# Nanobody substitutions against a bacterial thioredoxin-like protein

The target is a bacterial thioredoxin-like fold domain-containing protein.

Target sequence: MKIELYRTILCPRCLLVSRALQKIVAHSPHLELETIEVATNLMRTRKAGIKTVPTIKIGNDVLTGLILTPRMIHRFIEKHLQDNDSGPT

Starting nanobody, numbered sequentially rather than by an antibody scheme: QVQLVESGGGLVQAGGSLRLSCAASGAIASKLFMTWFRQAPGKEREFVAAVSSSGGITTYLPSVKGRFTISRDNAKNTVYLQMSSLKPEDTAVYYCGGFYYDYSRGGLLYFYWGQGTQVTVSS

Predicted complex (target, then binder):
Amino acid sequence: MKIELYRTILCPRCLLVSRALQKIVAHSPHLELETIEVATNLMRTRKAGIKTVPTIKIGNDVLTGLILTPRMIHRFIEKHLQDNDSGPT
Amino acid sequence: QVQLVESGGGLVQAGGSLRLSCAASGAIASKLFMTWFRQAPGKEREFVAAVSSSGGITTYLPSVKGRFTISRDNAKNTVYLQMSSLKPEDTAVYYCGGFYYDYSRGGLLYFYWGQGTQVTVSS
């Protein structure tokens, strides 16, 4: 399951979120973290509709806010952990 | 209100050089993180180079590293892209872009774009 973190070096709160995500991914080999630096990904960030950082994105679902606690991050990830649905069309 | 105006595009032979300029105006022009992007016909826009507001941090697309140099003159609020050893695959519309991170408004991002300048590299 791919987890995207939108962040910038100008954002101290982004560092805390990045550290929390790195810990979670380190304990879960089925998770993949991609960090998107806004400075080098302006168009990708704009096209994704990201208006604030930090923002965590899984598929089309986002989690953002002034304070993102480890508990909020864990709950958001667990919501998406069941990644075995390749059901018939 | 921020305005970004590119200049310096044109036609050049492979192996040649061009210098692109991006003049920024407006109250926060010196505070912008500035970026060059390019878009070739039929392709998606791609990042080329970025420079911090101070000029101290630069980043490049790997395929242009060593050939392109981004720089900044904050006295003129102007960002430059010096392009050397140009190849036909560098043919694109080059856009100046930037962002402002509004720390006082909870981390809001503001994006700004120029209109682009054409660079054509003939073989």

All structures and outcomes here are computed, not measured, and real binding may differ.

1. Predicted annotation for Y101N: affinity-neutral. In the binder's CDR3, Y101 lies against target T8, L10, C11 and V53, whereas the smaller asparagine only grazes T8 and V53. Nearby, binder F99 trades target L10 for T8, and binder Y103 picks up target C11. These adjustments may make up for the missing ring. The starting design remains the current lead.

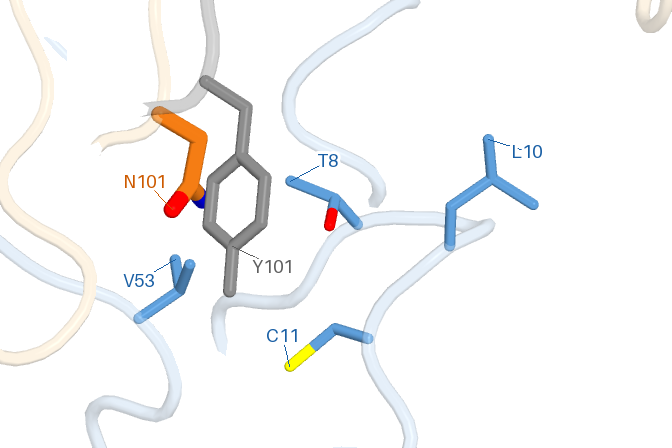
Y101N beside target T8, L10, C11 and V53, with the old side chain in gray, the new one in orange and target residues in blue. Dashes in these pictures mark polar contacts in a single prediction; the discussion ignores those that don't recur across predictions.

2. Carrying F33D and T59V, the binder is expected to attach to the target less firmly. F33 in CDR1 rests on target A39, and T59 in CDR2 just brushes target T40. The mutant cannot be placed reliably, so its contacts are unknown. Replacing a ring with a charge beside a nonpolar alanine could be costly, but the two substitutions cannot be judged separately. Neither is kept.

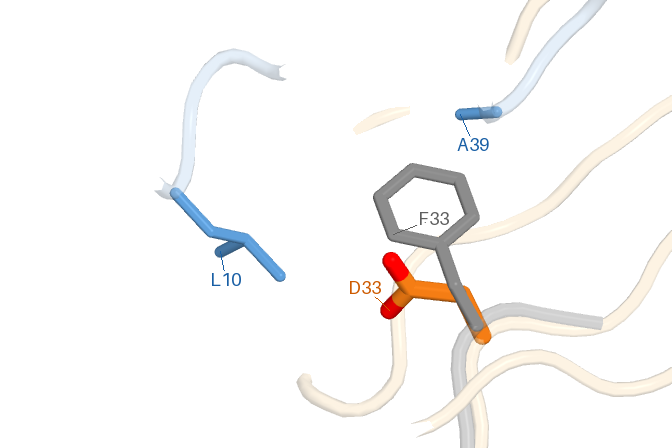
F33D near target L10 and A39, overlaid on the earlier design's pose.

3. The thing to know about G98D with F111L is that the pair weakens the predicted interaction. Both sit in CDR3, where G98 is at the edge of target L42 and F111 covers V38, L42 and T45 on a target helix. The mutant's position is uncertain. Leucine may cover that surface less fully, or aspartate may fit poorly where there was no side chain. The lead is unchanged.

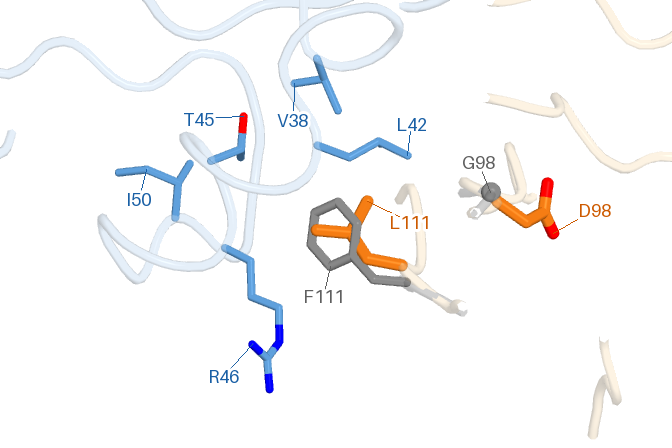
F111L and G98D near target V38, L42, T45, R46 and I50, overlaid on the earlier design's pose.

4. Introduce T35Y and G97W and what you get is a decline in predicted binding. T35 in CDR1 hydrogen-bonds to the backbone of target A39 and touches L42, which G97 in CDR3 also skims. No dependable pose emerges for the mutant. Two large rings in place of small residues could crowd this helix, although either alone might be responsible. Both are dropped.

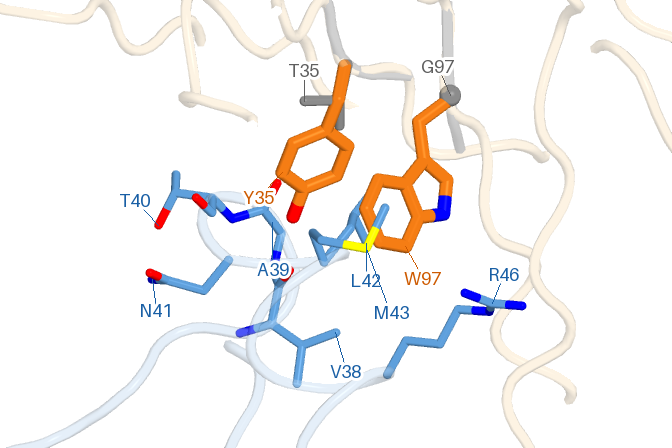
T35Y and G97W by the target stretch from V38 to M43 and R46, overlaid on the earlier design's pose.

5. The predicted affinity of the G106M mutant, set against the current lead, comes out about even. G106 in CDR3 makes only glancing contact with target V53 and L66. Methionine could in principle reach further over these nonpolar residues, but the modelled pose is too uncertain to show that or to explain the result. Glycine stays.

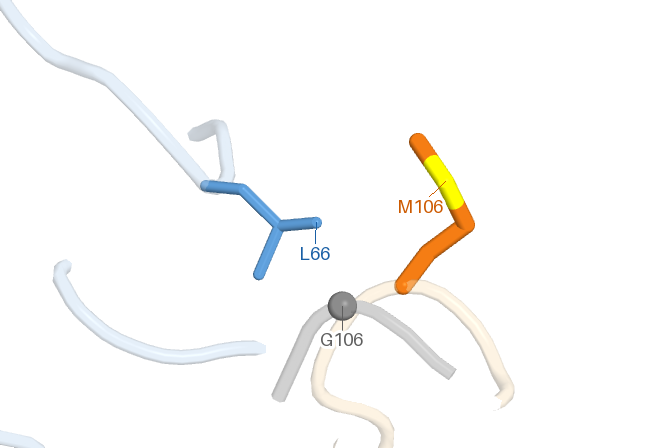
G106M next to target L66.

6. The computed effect of F99I, Y103R and L109F on binding is negative. Within CDR3, F99 spans target L10, V38, A39 and L42, while Y103 lightly meets L10. Binder L109 lies against target V38 and V53 and forms a backbone-to-backbone hydrogen bond with K51. The mutant has no reliable pose. Reshaping two well-connected hydrophobic side chains may spoil the fit, but the added arginine could also contribute. None is carried forward.

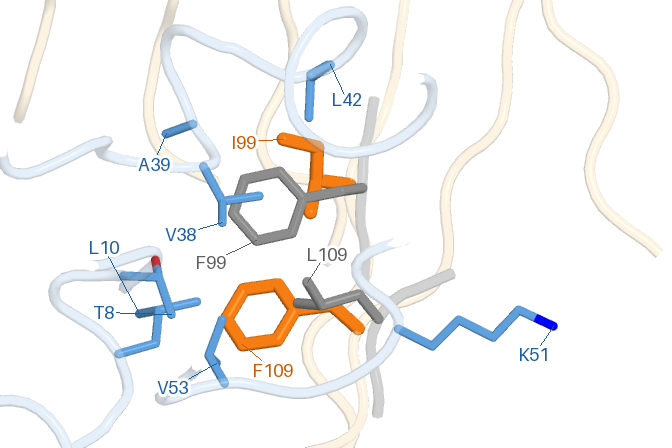
L109F and F99I among target T8, L10, V38, A39, L42, K51 and V53, overlaid on the earlier design's pose.

7. Predicted annotation for F99W: affinity-reducing. This time the binder's phenylalanine changes alone, and the mutant again cannot be positioned with confidence. Tryptophan remains aromatic and largely hydrophobic, so the space among target L10, V38, A39 and L42 appears to select for shape as well as chemistry. F99 is retained.

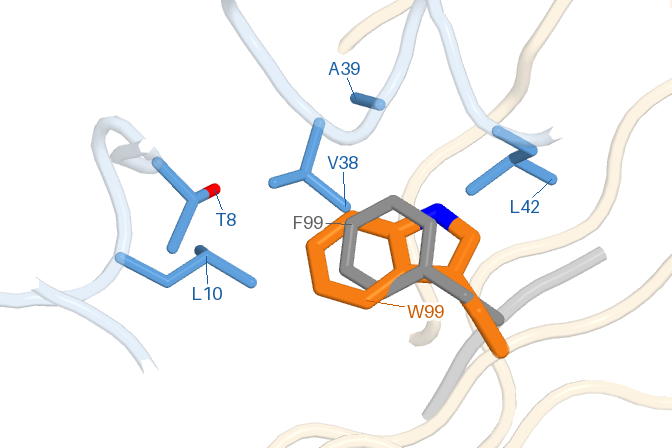
F99W with target T8, L10, V38, A39 and L42.

8. Carrying L109I, the binder is predicted to hold the target more firmly. Isoleucine preserves the contacts with target V38 and V53 and the backbone bond to K51, and it adds packing against I50 and K51. Elsewhere, binder Y103 now touches and hydrogen-bonds to target R13, and binder F99 reaches T8, while binder T35 loses its bond to A39. The gain may come from this wider resettling as much as from the local fit. This mutant becomes the current lead.

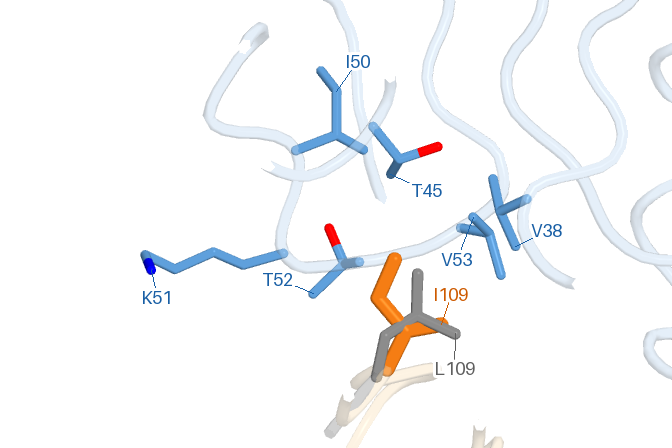
L109I with target V38, T45, I50, K51, T52 and V53.

9. The thing to know about Y101L is that it weakens the modelled interaction with the target. In the lead, the tyrosine contacts T8, L10, C11 and V53 in the target's loops. The leucine mutant gives no trustworthy pose. Lost ring area is an incomplete explanation, since asparagine was tolerated here in the starting design, so the cause remains open. The substitution is not adopted.

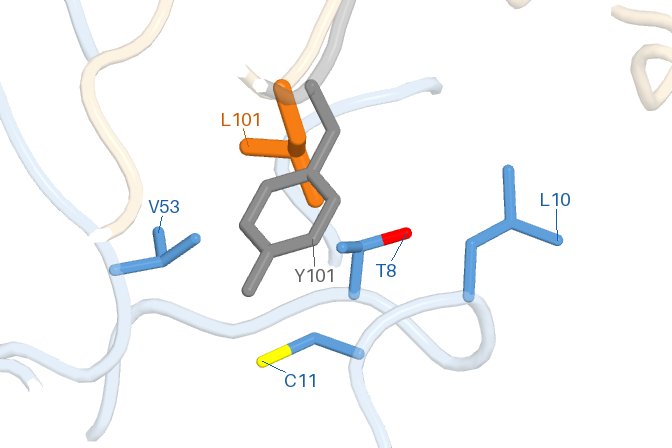
Y101L with target T8, L10, C11 and V53.

10. Introduce Y103E and L108K and what you get is an improvement in predicted binding. At CDR3 position 103, tyrosine's hydrogen bond to target R13 and its packing against R13 and L66 give way to a salt bridge with R13. At 108, leucine's contact with target T52 becomes a faint lysine contact with K51 and T52. Pairing opposite charges is a plausible source of the gain, though neither substitution is tested alone. Both enter the current lead.

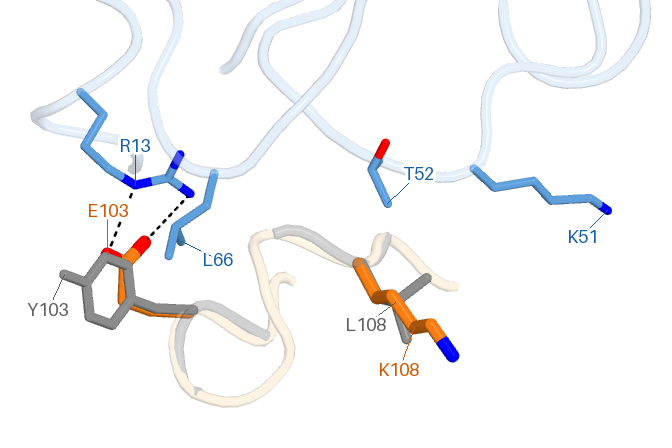
Y103E and L108K with target R13, K51, T52 and L66.

11. With I109L and F111Y, predicted affinity comes out roughly level with the current lead. Leucine at 109 gives up packing against target I50 and K51 but holds the backbone bond. Tyrosine at 111 keeps target L42 and T45, adds R46 and I50, and hydrogen-bonds to the I50 backbone, which phenylalanine has no hydroxyl to do. Binder T35 regains its bond to A39, and binder K108 settles against T52. Gains and losses may cancel, and the lead stays as it is.

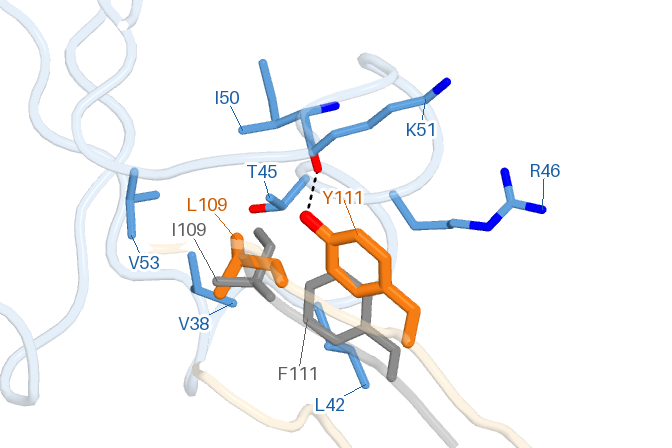
I109L and F111Y with target V38, L42, T45, R46, I50, K51 and V53.

12. The effect of G97D on binding is predicted to be positive. This CDR3 glycine has no consistent target contact in the lead, and aspartate only skims target L42. The other changes lie further away: binder T35 recovers its hydrogen bond to the A39 backbone, framework F37 meets target T40, and I57 in CDR2 meets target I9. The benefit therefore seems indirect, perhaps through how the base of CDR3 seats the binder. D97 joins the current lead.

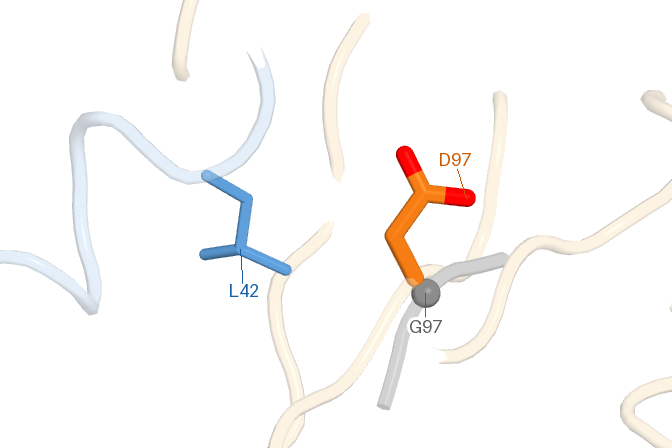
G97D beside target L42.

13. Predicted annotation for I57W, Y101L and I109L together: affinity-enhancing. The larger W57 extends its reach from target I9 to A39, which binder F33 releases. L101 keeps only V53 of the tyrosine's target contacts. L109 exchanges target I50 for T52, which binder K108 vacates, and preserves the backbone bond to K51. Y101L was unfavorable alone in an earlier lead, so either its effect depends on context or its companions outweigh it. All three pass into the current lead.

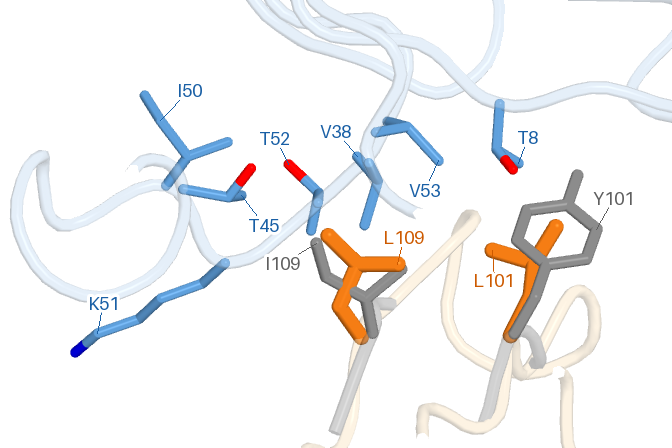
I109L and Y101L with target T8, V38, T45, I50, K51, T52 and V53.

14. Carrying W57T, the binder is expected to grip the target less firmly. Threonine still touches target I9 but no longer reaches A39. Because this substitution comes alone, it shows that tryptophan contributes to the lead's predicted affinity, probably by spreading a broad ring between a target loop and the neighboring helix. W57 stays.

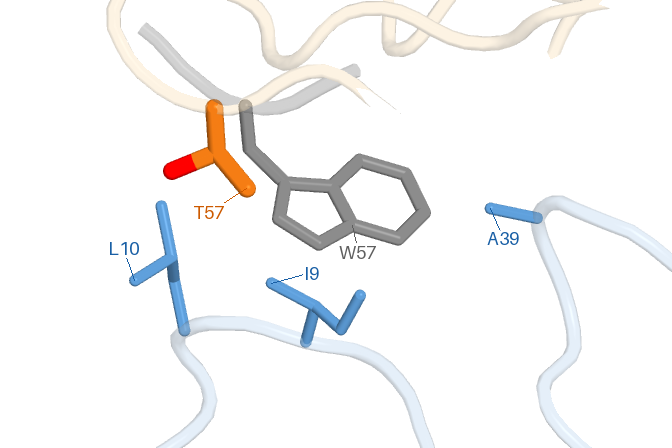
W57T with target I9, L10 and A39.

15. The thing to know about W57I, L101Y and E103L is that together they weaken the predicted interaction. I57 holds target I9 but loses A39, which binder F33 takes back. Y101 restores contact with target T8, L10 and C11. L103 cannot form the salt bridge with target R13 and finds no lasting partner. The recovered tyrosine contacts apparently fail to offset the losses, though the cost cannot be divided among the substitutions. The lead stands.

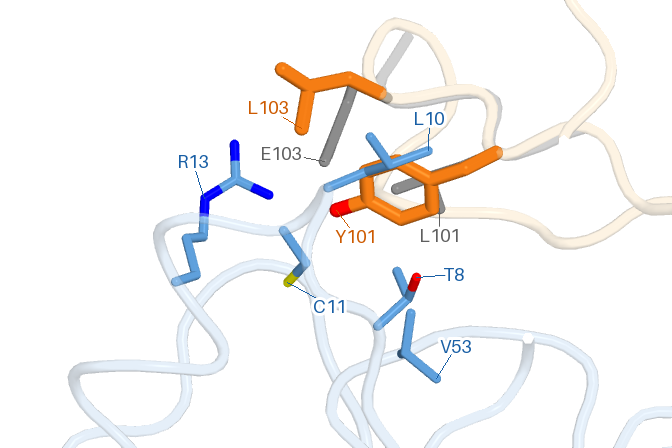
L101Y and E103L with target T8, L10, C11, R13 and V53.

16. Introduce L109Q and what you get is a large decline in predicted binding. The binder's leucine nestles among target V38, K51, T52 and V53, with its backbone bonded to K51. The glutamine mutant cannot be placed reliably. Since both leucine and isoleucine serve here, a polar amide probably suits this site poorly, as it would shed water without gaining good partners between the valines. L109 is kept.

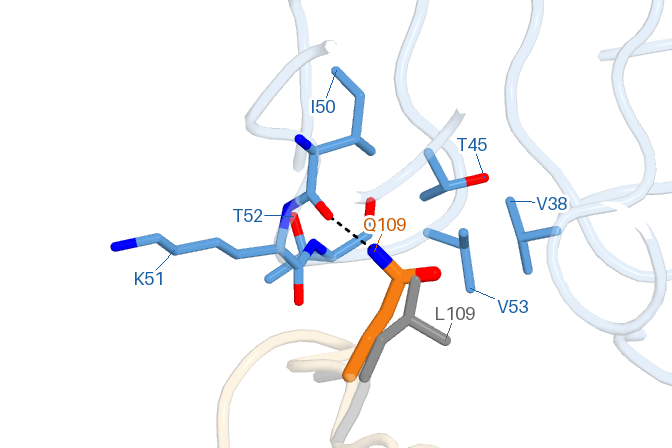
L109Q with target V38, T45, I50, K51, T52 and V53.

17. The predicted affinity of the F99M mutant comes out far behind the current lead. Methionine keeps target T8, V38 and A39 but loses L42. Binder W57 also loses A39, and framework W113 loses M43, while binder F33 gains A39 and binder L101 gains L10 and C11. A flexible chain seems unable to brace the target helix as the flat ring does, in line with a site that is particular about shape. F99 remains.

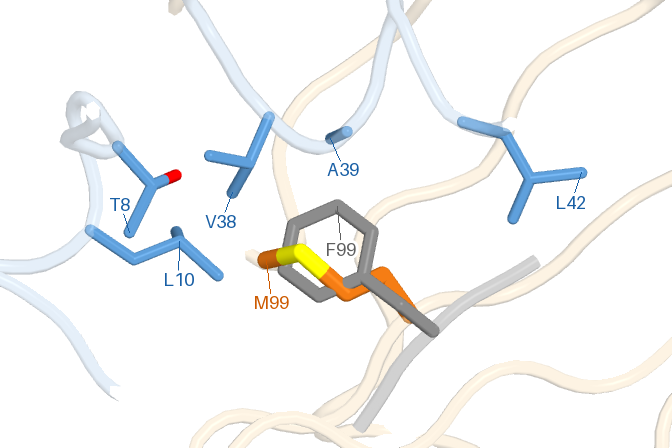
F99M with target T8, L10, V38, A39 and L42.

18. The modelled effect of G98S on binding is neutral. Like the glycine it replaces in CDR3, serine makes only marginal contact with target L42. A small side chain apparently fits here without adding anything useful, and the lead keeps G98.

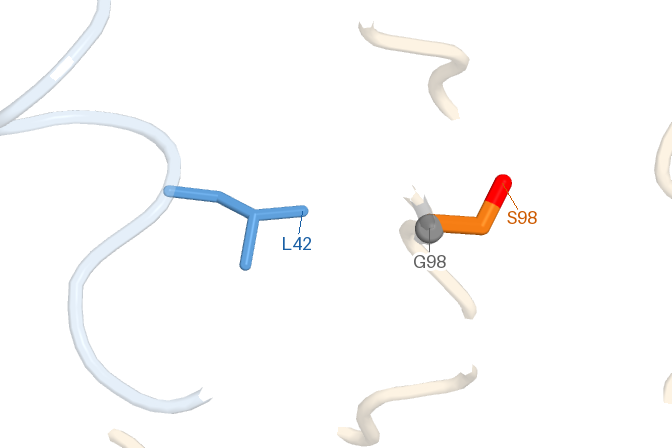
G98S beside target L42.

The best design overall is mutant 13, which is predicted to bind far better than the start and has a confidently modelled interface. It carries I57W, G97D, Y101L, Y103E and L108K, with position 109 back at its original leucine.

Final sequence: QVQLVESGGGLVQAGGSLRLSCAASGAIASKLFMTWFRQAPGKEREFVAAVSSSGGWTTYLPSVKGRFTISRDNAKNTVYLQMSSLKPEDTAVYYCDGFYLDESRGGKLYFYWGQGTQVTVSS

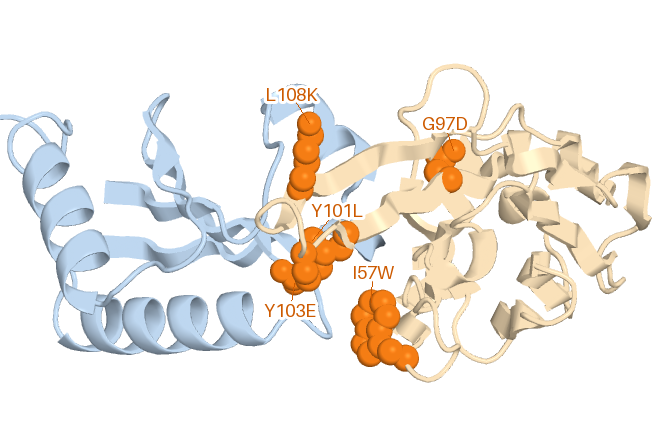
The whole final complex, with the target in pale blue, the binder in pale orange and side chains that differ from the start as orange spheres.

The predictions favor a binder that covers the target's helical surface from V38 to R46 with hydrophobic side chains of the right shape. Phenylalanine at binder 99 is central, spanning target T8, V38, A39 and L42. Binder F111 and framework F37, F47 and W113 cover more of that helix, and binder T35 hydrogen-bonds to the A39 backbone. Along the target's K51 to V53 loop, the predictions favor leucine or isoleucine at binder 109, with backbone hydrogen bonds from that residue to K51 and from binder G107 to V53.

Around this core, they favor tryptophan at binder 57 to link target I9 and A39, and aspartate at 97, apparently for an indirect effect. Glutamate at 103 facing target R13 is also favored, although it was only changed alongside other positions. Binder 101 depends on context, and small residues suffice at 98. The clearest things to avoid are glutamine at 109, methionine or tryptophan at 99, and a small side chain at 57. Aspartate at 33 or 98 and bulky rings at 35 and 97 also call for caution, though each appeared only in a combination predicted to weaken binding.